# Swapping side chains on a nanobody against a helix-hairpin-helix protein

The surface this nanobody covered was a patchwork of helices and loops on a helix-hairpin-helix domain-containing protein from Phenylobacterium. One stretch offered a tryptophan, a proline and a leucine beside acidic side chains. Another, running out to the C-terminus, was rich in leucine and proline.

Target sequence: MDLNTASVESMAKLVGLDRAYDLLLWRPYLDWSELGAVPGFGPALIAKLKTAGARIKLPGDPRTFCDQLNLPR

Starting nanobody: EVQLVESGGGVVQPGGSLRLSCAASGSLSSIRMLYWYRQAAGIERELIATINRKGRTLYVDSVKGRFTISRDNSENTMYLQMNSLRAEDTGLYYCAALKILRGIIFVYWGQGTLVTVSS

Backbone model:
């Protein structure tokens, strides 16, 4: 499961619905340290995600995130 | 509010190097992502590099291996080291800062610093 592209439903199975929406709102993630800024995401929950096989896949091109952030390409 | 000021632009020969600076008012630790953009005459501003709070970087293909983005939180400054410069690198270079607060995205822009690579 890629934290940058997974469905809210898929994420909710691991963290619950409220936290899944917080994950959606705080996209994009460039590394695991950025999850510490998401409300309710402490080390234990982050470790649970890693153990469950969650990943942060980086695109080869940073412009992939521009539309989501309303930034110029 | 964050204010950004770029500096370090100038005229350089092809194959040369420049280091651009982006000085921020206030702490960069509140800034989630920092960006370098450039704009050549007659075209739209384009993203070239980004760096997050922990130093993770991404680059567009046209600058990979030649440009290095970095940040120094103790100096509230981001840098762009540009090596092996080419005529097509000529343009106005901007930094931008992204802050997310309670689900709201704030983007702050500098006014730009000019880089001219003259053959």
């Amino acid at each position: 499961m890629d934290l940058n592209t997974a469905s809210v439903e898929s994420m909710a199975k691991l963290v619950g619905l409220d936290r899944a929406y917080d994950l959606l709102l705080w996209r994009p993630y460039l590394d695991w340290s950025e999850l510490g800024a998401v409300p309710g995401f402490g080390p234990a929950l982050i470790a649970k995600l890693k153990t469950a096989g969650a990943r942060i896949k980086l695109p080869g091109d940073p412009r992939t995130f521009c539309d989501q952030l309303n930034l110029p390409r | 509010e964050v204010q950004l000021v770029e500096s370090g632009g100038g005229v350089v020969q092809p194959g040369g190097s420049l280091r651009l600076s982006c000085a921020a008012s206030g702490s960069l630790s509140s800034i989630r992502m920092l960006y370098w953009y450039r704009q050549a005459a007659g075209i739209e501003r384009e993203l070239i590099a980004t760096i997050n709070r922990k130093g993770r970087t991404l680059y567009v293909d046209s600058v990979k291996g030649r440009f290095t983005i970095s940040r120094d939180n103790s100096e509230n400054t981001m840098y762009l080291q540009m090596n092996s410069l080419r005529a097509e690198d000529t343009g106005l270079y901007y930094c931008a800062a992204l802050k997310i607060l309670r689900g709201i995205i704030f983007v702050y822009w500098g006014q730009g610093t000019l880089v001219t690579v003259s053959s």

All the structures and binding outcomes here were computed, and none was measured. Numbering is sequential along each chain and follows no antibody scheme. Each trial made swaps in the baseline, meaning the best nanobody so far, and only an improvement replaced it.

## Trial 1: R32V and R56I

With R32V in CDR1 and R56I in CDR2, the nanobody was predicted to associate less readily than the baseline. Its R32 had formed a salt bridge with target E34, rested against target W26 and hydrogen-bonded to the backbone of W26 and P28. Its R56 had lain against target L30 and L58. Valine cannot supply those polar bonds, but the variant had no reliable pose, and neither swap could be blamed alone.

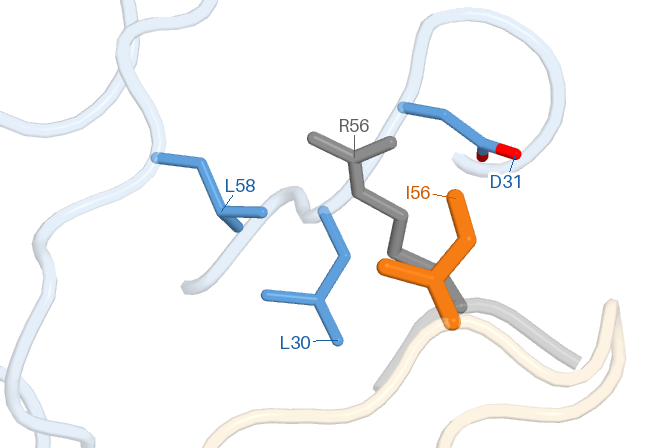
R56I near target L30, D31 and L58, with the old side chain gray, the new one orange and target residues blue. Only one of the repeated predictions is pictured each time, with dashes for its possible hydrogen bonds; the text counts only contacts that most of the models share.

## Trial 2: R56S and I100M

Versus the baseline, the variant with R56S in CDR2 and I100M in CDR3 was predicted to be the stronger binder. Serine gave up target L58, stayed against L30 and added a hydrogen bond to D31, whose carboxylate is a natural partner for a hydroxyl. The flexible methionine settled against target W26, which isoleucine had only grazed. Either could have helped, and both were carried forward.

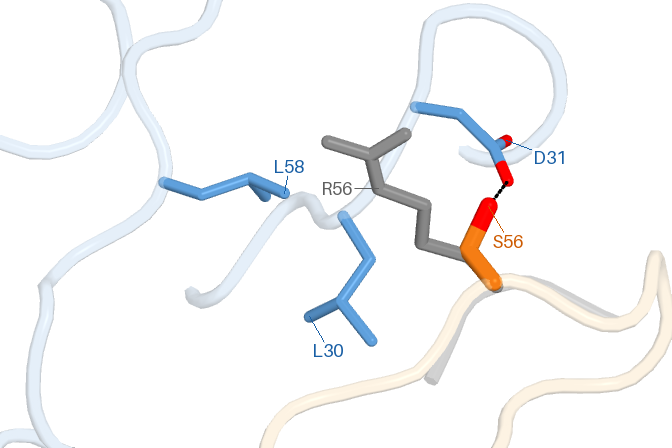
R56S beside target L30, D31 and L58.

## Trial 3: I105R

I105R, in CDR3, was likely a wash. Arginine kept isoleucine's contact with target L69 and added hydrogen bonds to the target backbone at L25 and Q68, while binder L98 lost touch with target L71. That loss, or the cost of taking arginine out of water, may have cancelled the gain. I105 stayed.

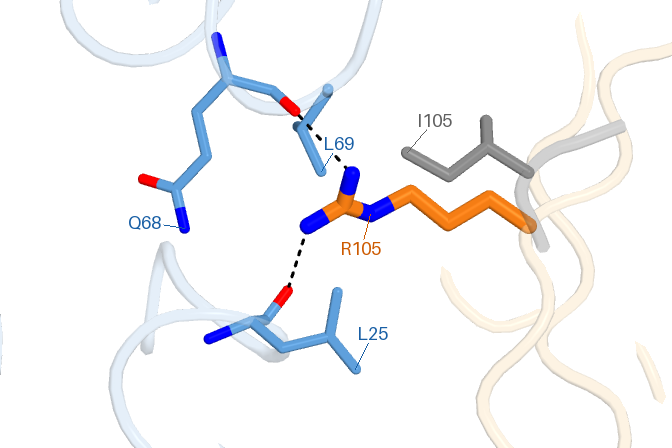
I105R with target L25, Q68 and L69.

## Trial 4: R32V and K54Y

Honestly, the mutant pairing R32V with K54Y in CDR2 looked like a large step backward in the predictions. Valine again removed the arginine that had engaged target W26, P28 and E34, and tyrosine replaced a lysine lying against target D31 and S33. Losing positive charge beside an acidic patch was a plausible cause, though no trustworthy pose emerged to support it.

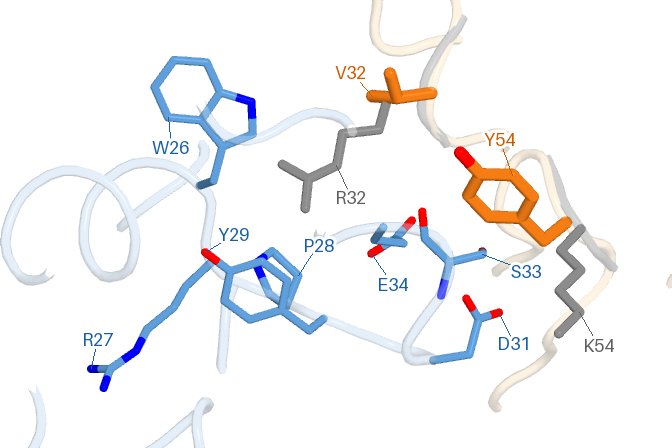
R32V and K54Y laid onto the earlier design's pose, near target W26, P28, D31, S33 and E34.

## Trial 5: R32F and L58W

The variant with R32F and the CDR2 swap L58W was compared with the baseline, and its predicted binding was judged far worse. Binder L58 had nestled among target L30, L58, P59 and P62. Tryptophan may have been too bulky there, and phenylalanine lacked the charge and hydrogen-bond donors of binder R32. The variant could not be placed with confidence, so both ideas remained guesses.

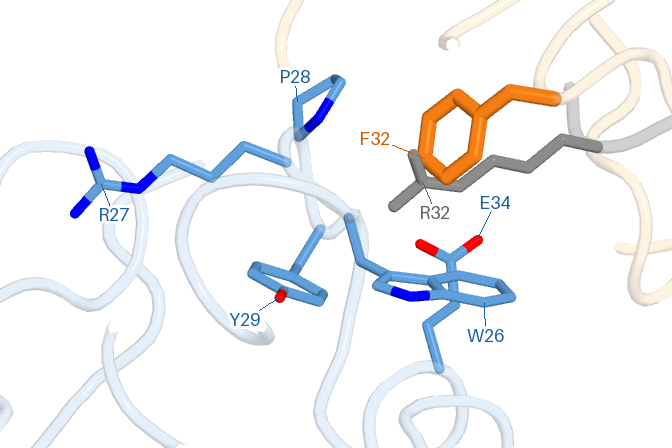
R32F near target W26, P28 and E34.

## Trial 6: T50Q and N52I

With T50Q and N52I, both in CDR2, the nanobody was expected to associate less readily than the baseline. Glutamine made fuller contact with target P62 than threonine had. Isoleucine stayed against target L30 but lost asparagine's hydrogen bonds to D31 and E34. Binder R32 also lost its salt bridge to target E34, and binder S56 its bond to target D31. The extra packing apparently could not pay for a disrupted polar network.

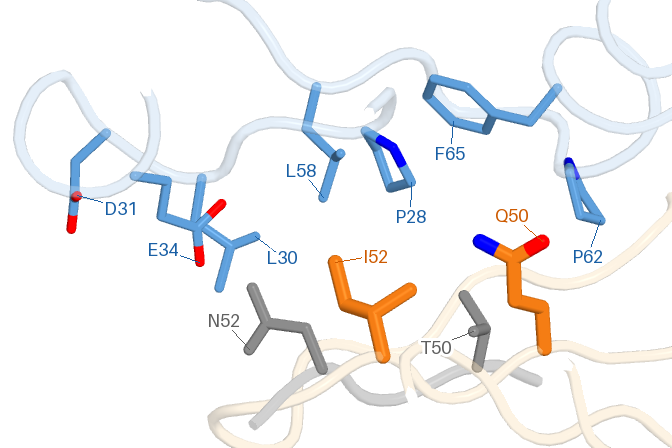
N52I and T50Q among target L30, D31, E34 and P62.

## Trial 7: R32F and S56G

Against the baseline, the R32F and S56G variant was modelled as the weaker binder. Phenylalanine leaned on target L25 and W26 without replacing arginine's polar bonds, and glycine gave up serine's hold on target L30 and D31. The pose shifted, and binder N52 lost its links to that same pair. New contacts, including binder R53 against target W26, did not seem to compensate.

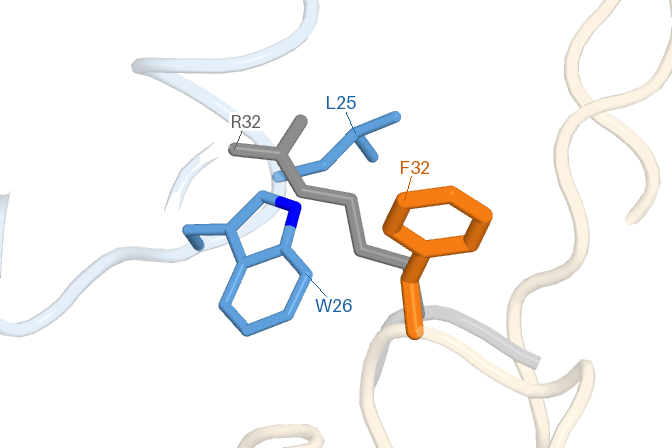
R32F beside target L25 and W26, with the old binder laid onto the new pose.

## Trial 8: K54Q

K54Q likely made little difference. Glutamine sat against target D31 and S33 just as lysine had, suggesting that a positive charge at this position mattered little despite the nearby aspartate. The baseline kept K54.

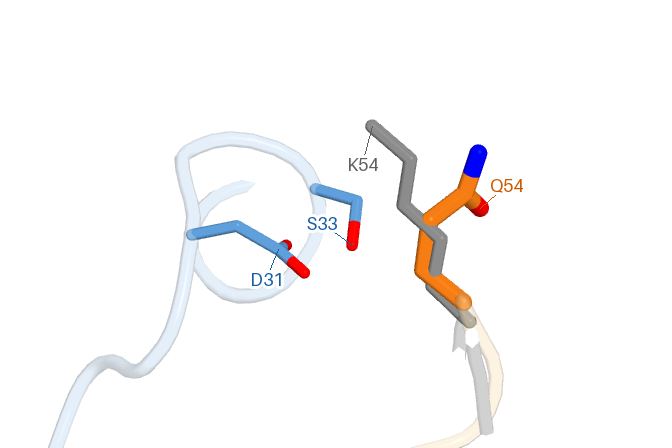
K54Q next to target D31 and S33.

## Trial 9: R32L and L98W

The mutant combining R32L with L98W in CDR3 looked like a big step backward in predicted binding. Leucine could not reproduce arginine's bonds to target W26, P28 and E34, while tryptophan put a large ring where binder L98 had met target L69 and L71. Lost bonds and crowding were both possible, but there was no dependable pose to inspect.

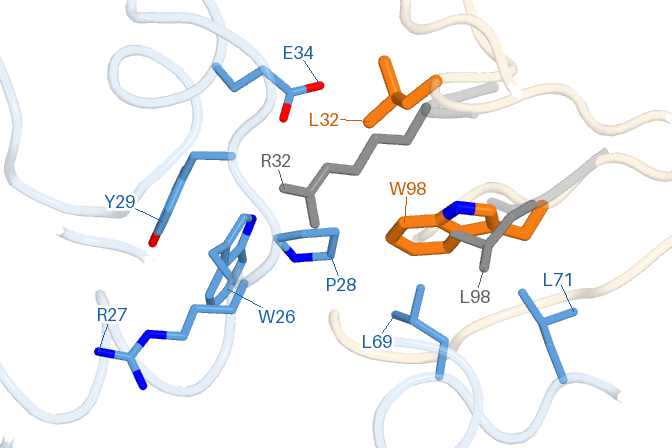
L98W and R32L laid onto the earlier design's pose, near target W26, P28, E34, L69 and L71.

## Trial 10: M33F and R102G

Weighed against the baseline, the variant with M33F in CDR1 and R102G in CDR3 was judged far better in predicted binding. Methionine had rested on target L30, whereas phenylalanine's broad ring reached P28 and E34 as well. Neither arginine nor glycine at binder position 102 made lasting contact with the target. The contacts pointed toward the ring, but a change in CDR3's charge or flexibility could also have contributed. Both swaps entered the baseline.

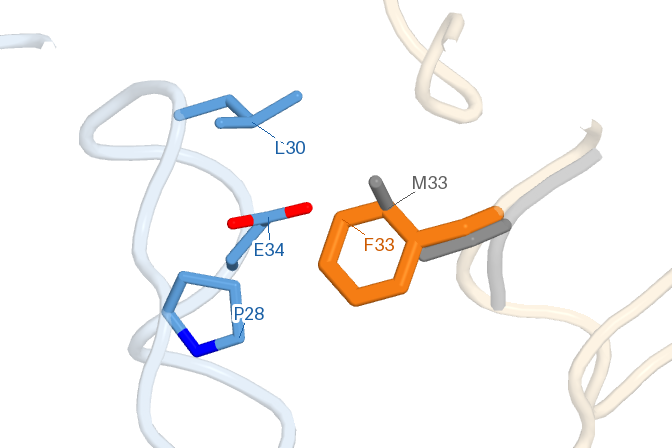
M33F with target P28, L30 and E34.

## Trial 11: K54G

The K54G variant was predicted to associate about as readily as the baseline. By now lysine only brushed target D31 and S33, and glycine did the same. The side chain seemed dispensable, but removing it offered no gain, so K54 remained.

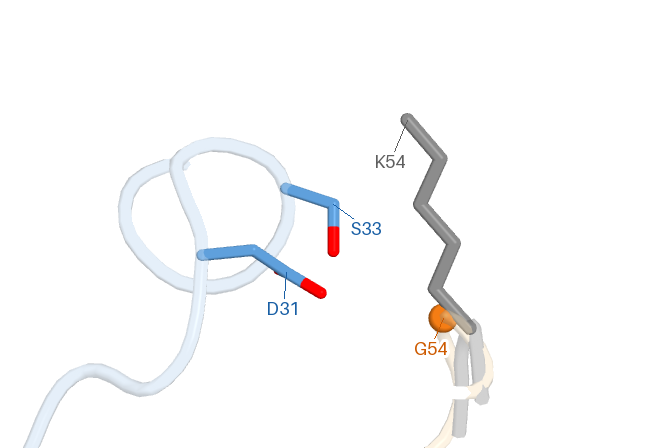
K54G next to target D31 and S33.

## Trial 12: F33N and I105W

Versus the baseline, the F33N and I105W variant was computed to be a much weaker binder. The small, polar asparagine scarcely reached target P28, L30 and E34, which phenylalanine had covered. Tryptophan traded isoleucine's contact with target L69 for W26, R27, P28 and L71. The pose shifted, and binder K64 lost its hydrogen bond to the backbone of target G60. Either the missing ring or the added one could have unsettled the fit.

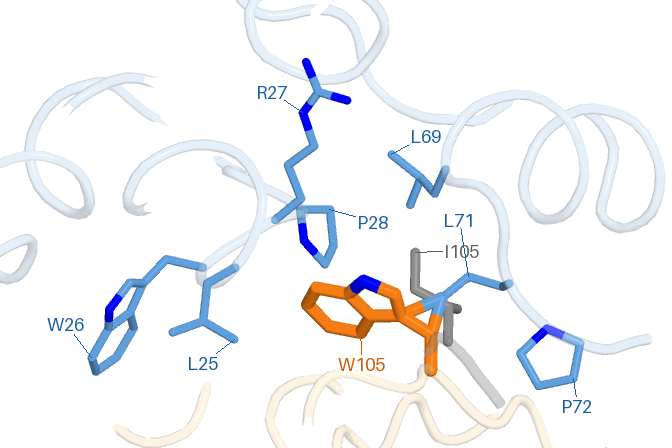
I105W among target W26, R27, P28, L69 and L71, with the old binder laid onto the new pose.

## Trial 13: L98I

L98I was likely a major setback. Isoleucine touched target L69 and L71, just as leucine had. Elsewhere, binder S56 lost its packing against target L30, and binder L58 exchanged target P59 for F65. These modest changes did not explain so large a drop, though isoleucine's branching close to the backbone may have suited CDR3 poorly.

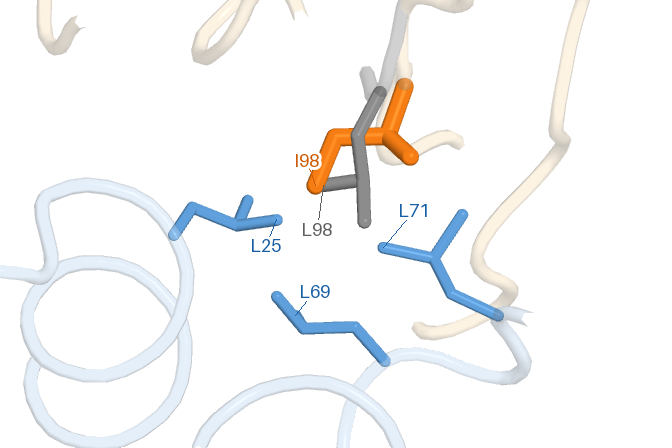
L98I near target L25, L69 and L71, with the old binder laid onto the new pose.

## Trial 14: F33L

Frankly, the F33L mutant looked like a long step backward in the predictions. Leucine held on to target P28 and L30 but no longer reached E34. Binder L98 also lost target L71, while binder E46 gained a salt bridge with target R63. This lone swap suggested that position 33 needed more than hydrophobicity, probably a ring's reach or flat shape.

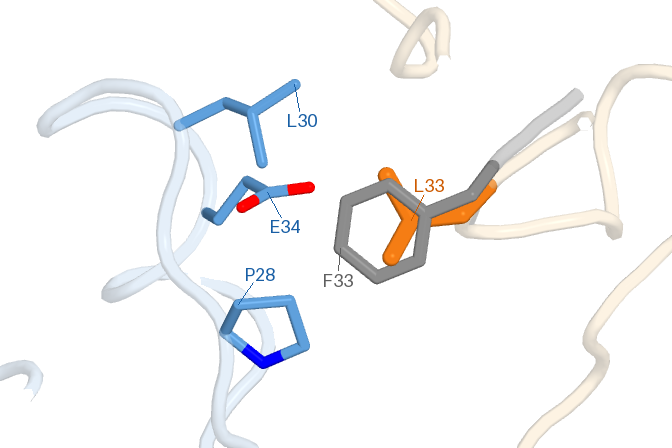
F33L with target P28, L30 and E34.

## Trial 15: F33K and N52H

The F33K and N52H variant was set against the baseline, and its modelled binding was judged far worse. It adopted a different pose, in which lysine made the kind of bonds to target W26, P28 and E34 previously seen for binder R32. Histidine lay against target W26, abandoning asparagine's contacts with L30, D31 and E34. An attractive new salt bridge apparently could not substitute for the earlier arrangement.

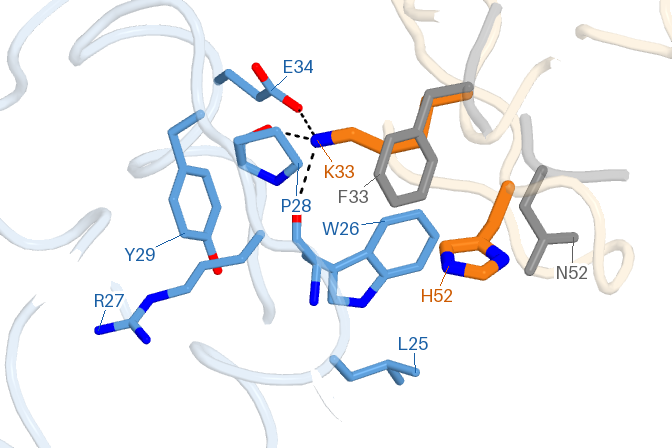
F33K and N52H near target W26, P28 and E34, with the old binder laid onto the new pose.

## Trial 16: R32K and S56P

With R32K and S56P, the nanobody was predicted to associate far less readily than the baseline. Lysine kept the bonds to the target backbone at W26 and P28, but lost the packing on W26 and the salt bridge to E34. Proline surrendered serine's contacts with target L30 and D31. Binder N52 lost its hydrogen bonds too, and binder F33 slipped off target E34. Lysine's smaller charged tip, proline's rigid backbone or both may have undone the network.

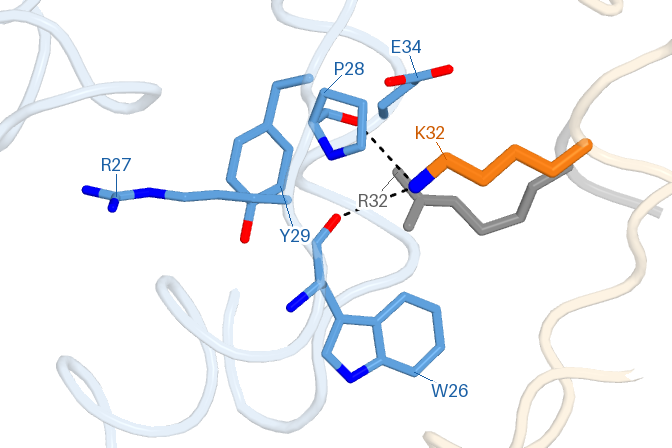
R32K near target W26, P28 and E34.

## Trial 17: F33Y and Y35M

Next to the baseline, the variant with F33Y and Y35M, both in CDR1, was predicted to be about as good a binder. The new tyrosine hydrogen-bonded to target E34 and the P28 backbone, and touched L30, E34, F65 and L69. Methionine preserved position 35's contact with target L71. However, binder R32 stopped packing against target W26, and binder L47 traded target P62 and R63 for C66. Gains and losses may have balanced, and neither swap was kept.

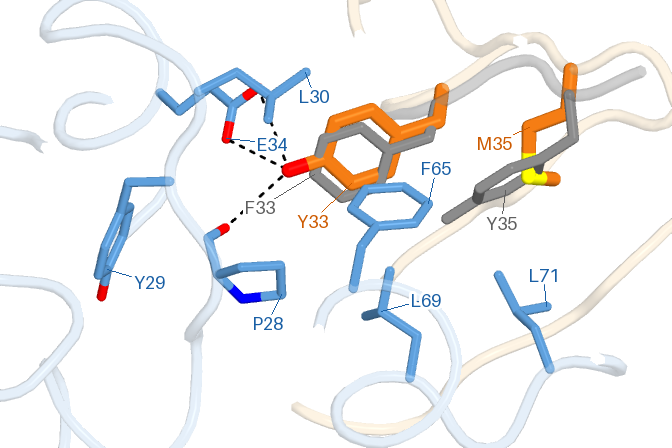
F33Y and Y35M among target P28, L30, E34, F65, L69 and L71.

## Trial 18: F33H

F33H was likely an improvement. Histidine gave up packing against target P28 and E34, but stayed on L30 and hydrogen-bonded to E34. A polar ring plausibly suited this spot, where a leucine sat beside a carboxylate. Binder R32 rearranged, losing its salt bridge, its packing on target W26 and its bond to target P28, and instead lay against target E34 and bonded to its backbone. The swap was kept.

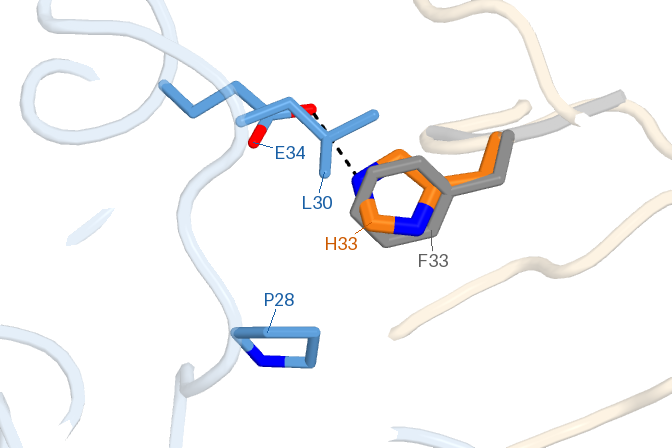
F33H with target P28, L30 and E34.

## What this target wants from a binder

The best design came from trial 18 and differed from the start by M33H, R56S, I100M and R102G. Its predicted binding was far better than the starting nanobody's, and its interface was modelled with confidence.

Final nanobody: EVQLVESGGGVVQPGGSLRLSCAASGSLSSIRHLYWYRQAAGIERELIATINRKGSTLYVDSVKGRFTISRDNSENTMYLQMNSLRAEDTGLYYCAALKMLGGIIFVYWGQGTLVTVSS

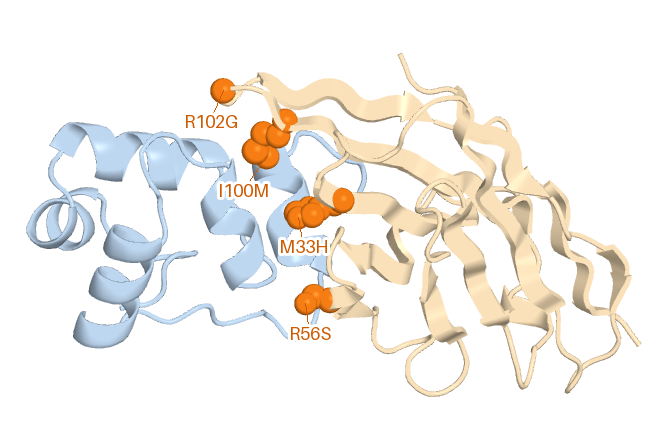
The whole final complex, with the target pale blue, the binder pale orange and side chains that differ from the start as orange spheres.

Around target L30, D31 and E34, the predictions favored packing combined with hydrogen bonds. Binder position 33 did best with a flat ring, especially histidine. The favored neighbors were arginine at 32, asparagine at 52 and serine at 56. Every variant that replaced one of those three fared worse, although each also carried a second swap. Binder position 54 was forgiving, accepting glutamine or glycine.

The other contacts were largely hydrophobic. Binder L98 and I105 met target L69, binder Y35 and V107 met target L71, and binder M100 met target W26. Position 98 preferred leucine even over isoleucine, whereas 105 tolerated arginine. The individual worth of M100 and G102 was never isolated. The binder's framework residues Y37, L47, V60, K64 and W109 held the target's C-terminal stretch, but went untested.

The predictions argued most directly against leucine at binder position 33 and isoleucine at 98. Paired swaps also counselled against hydrophobic replacements for R32 or N52, and against tryptophan at 58, 98 or 105. Extra contacts alone did not assure better predicted binding, so it is worth checking what each swap costs its neighbors.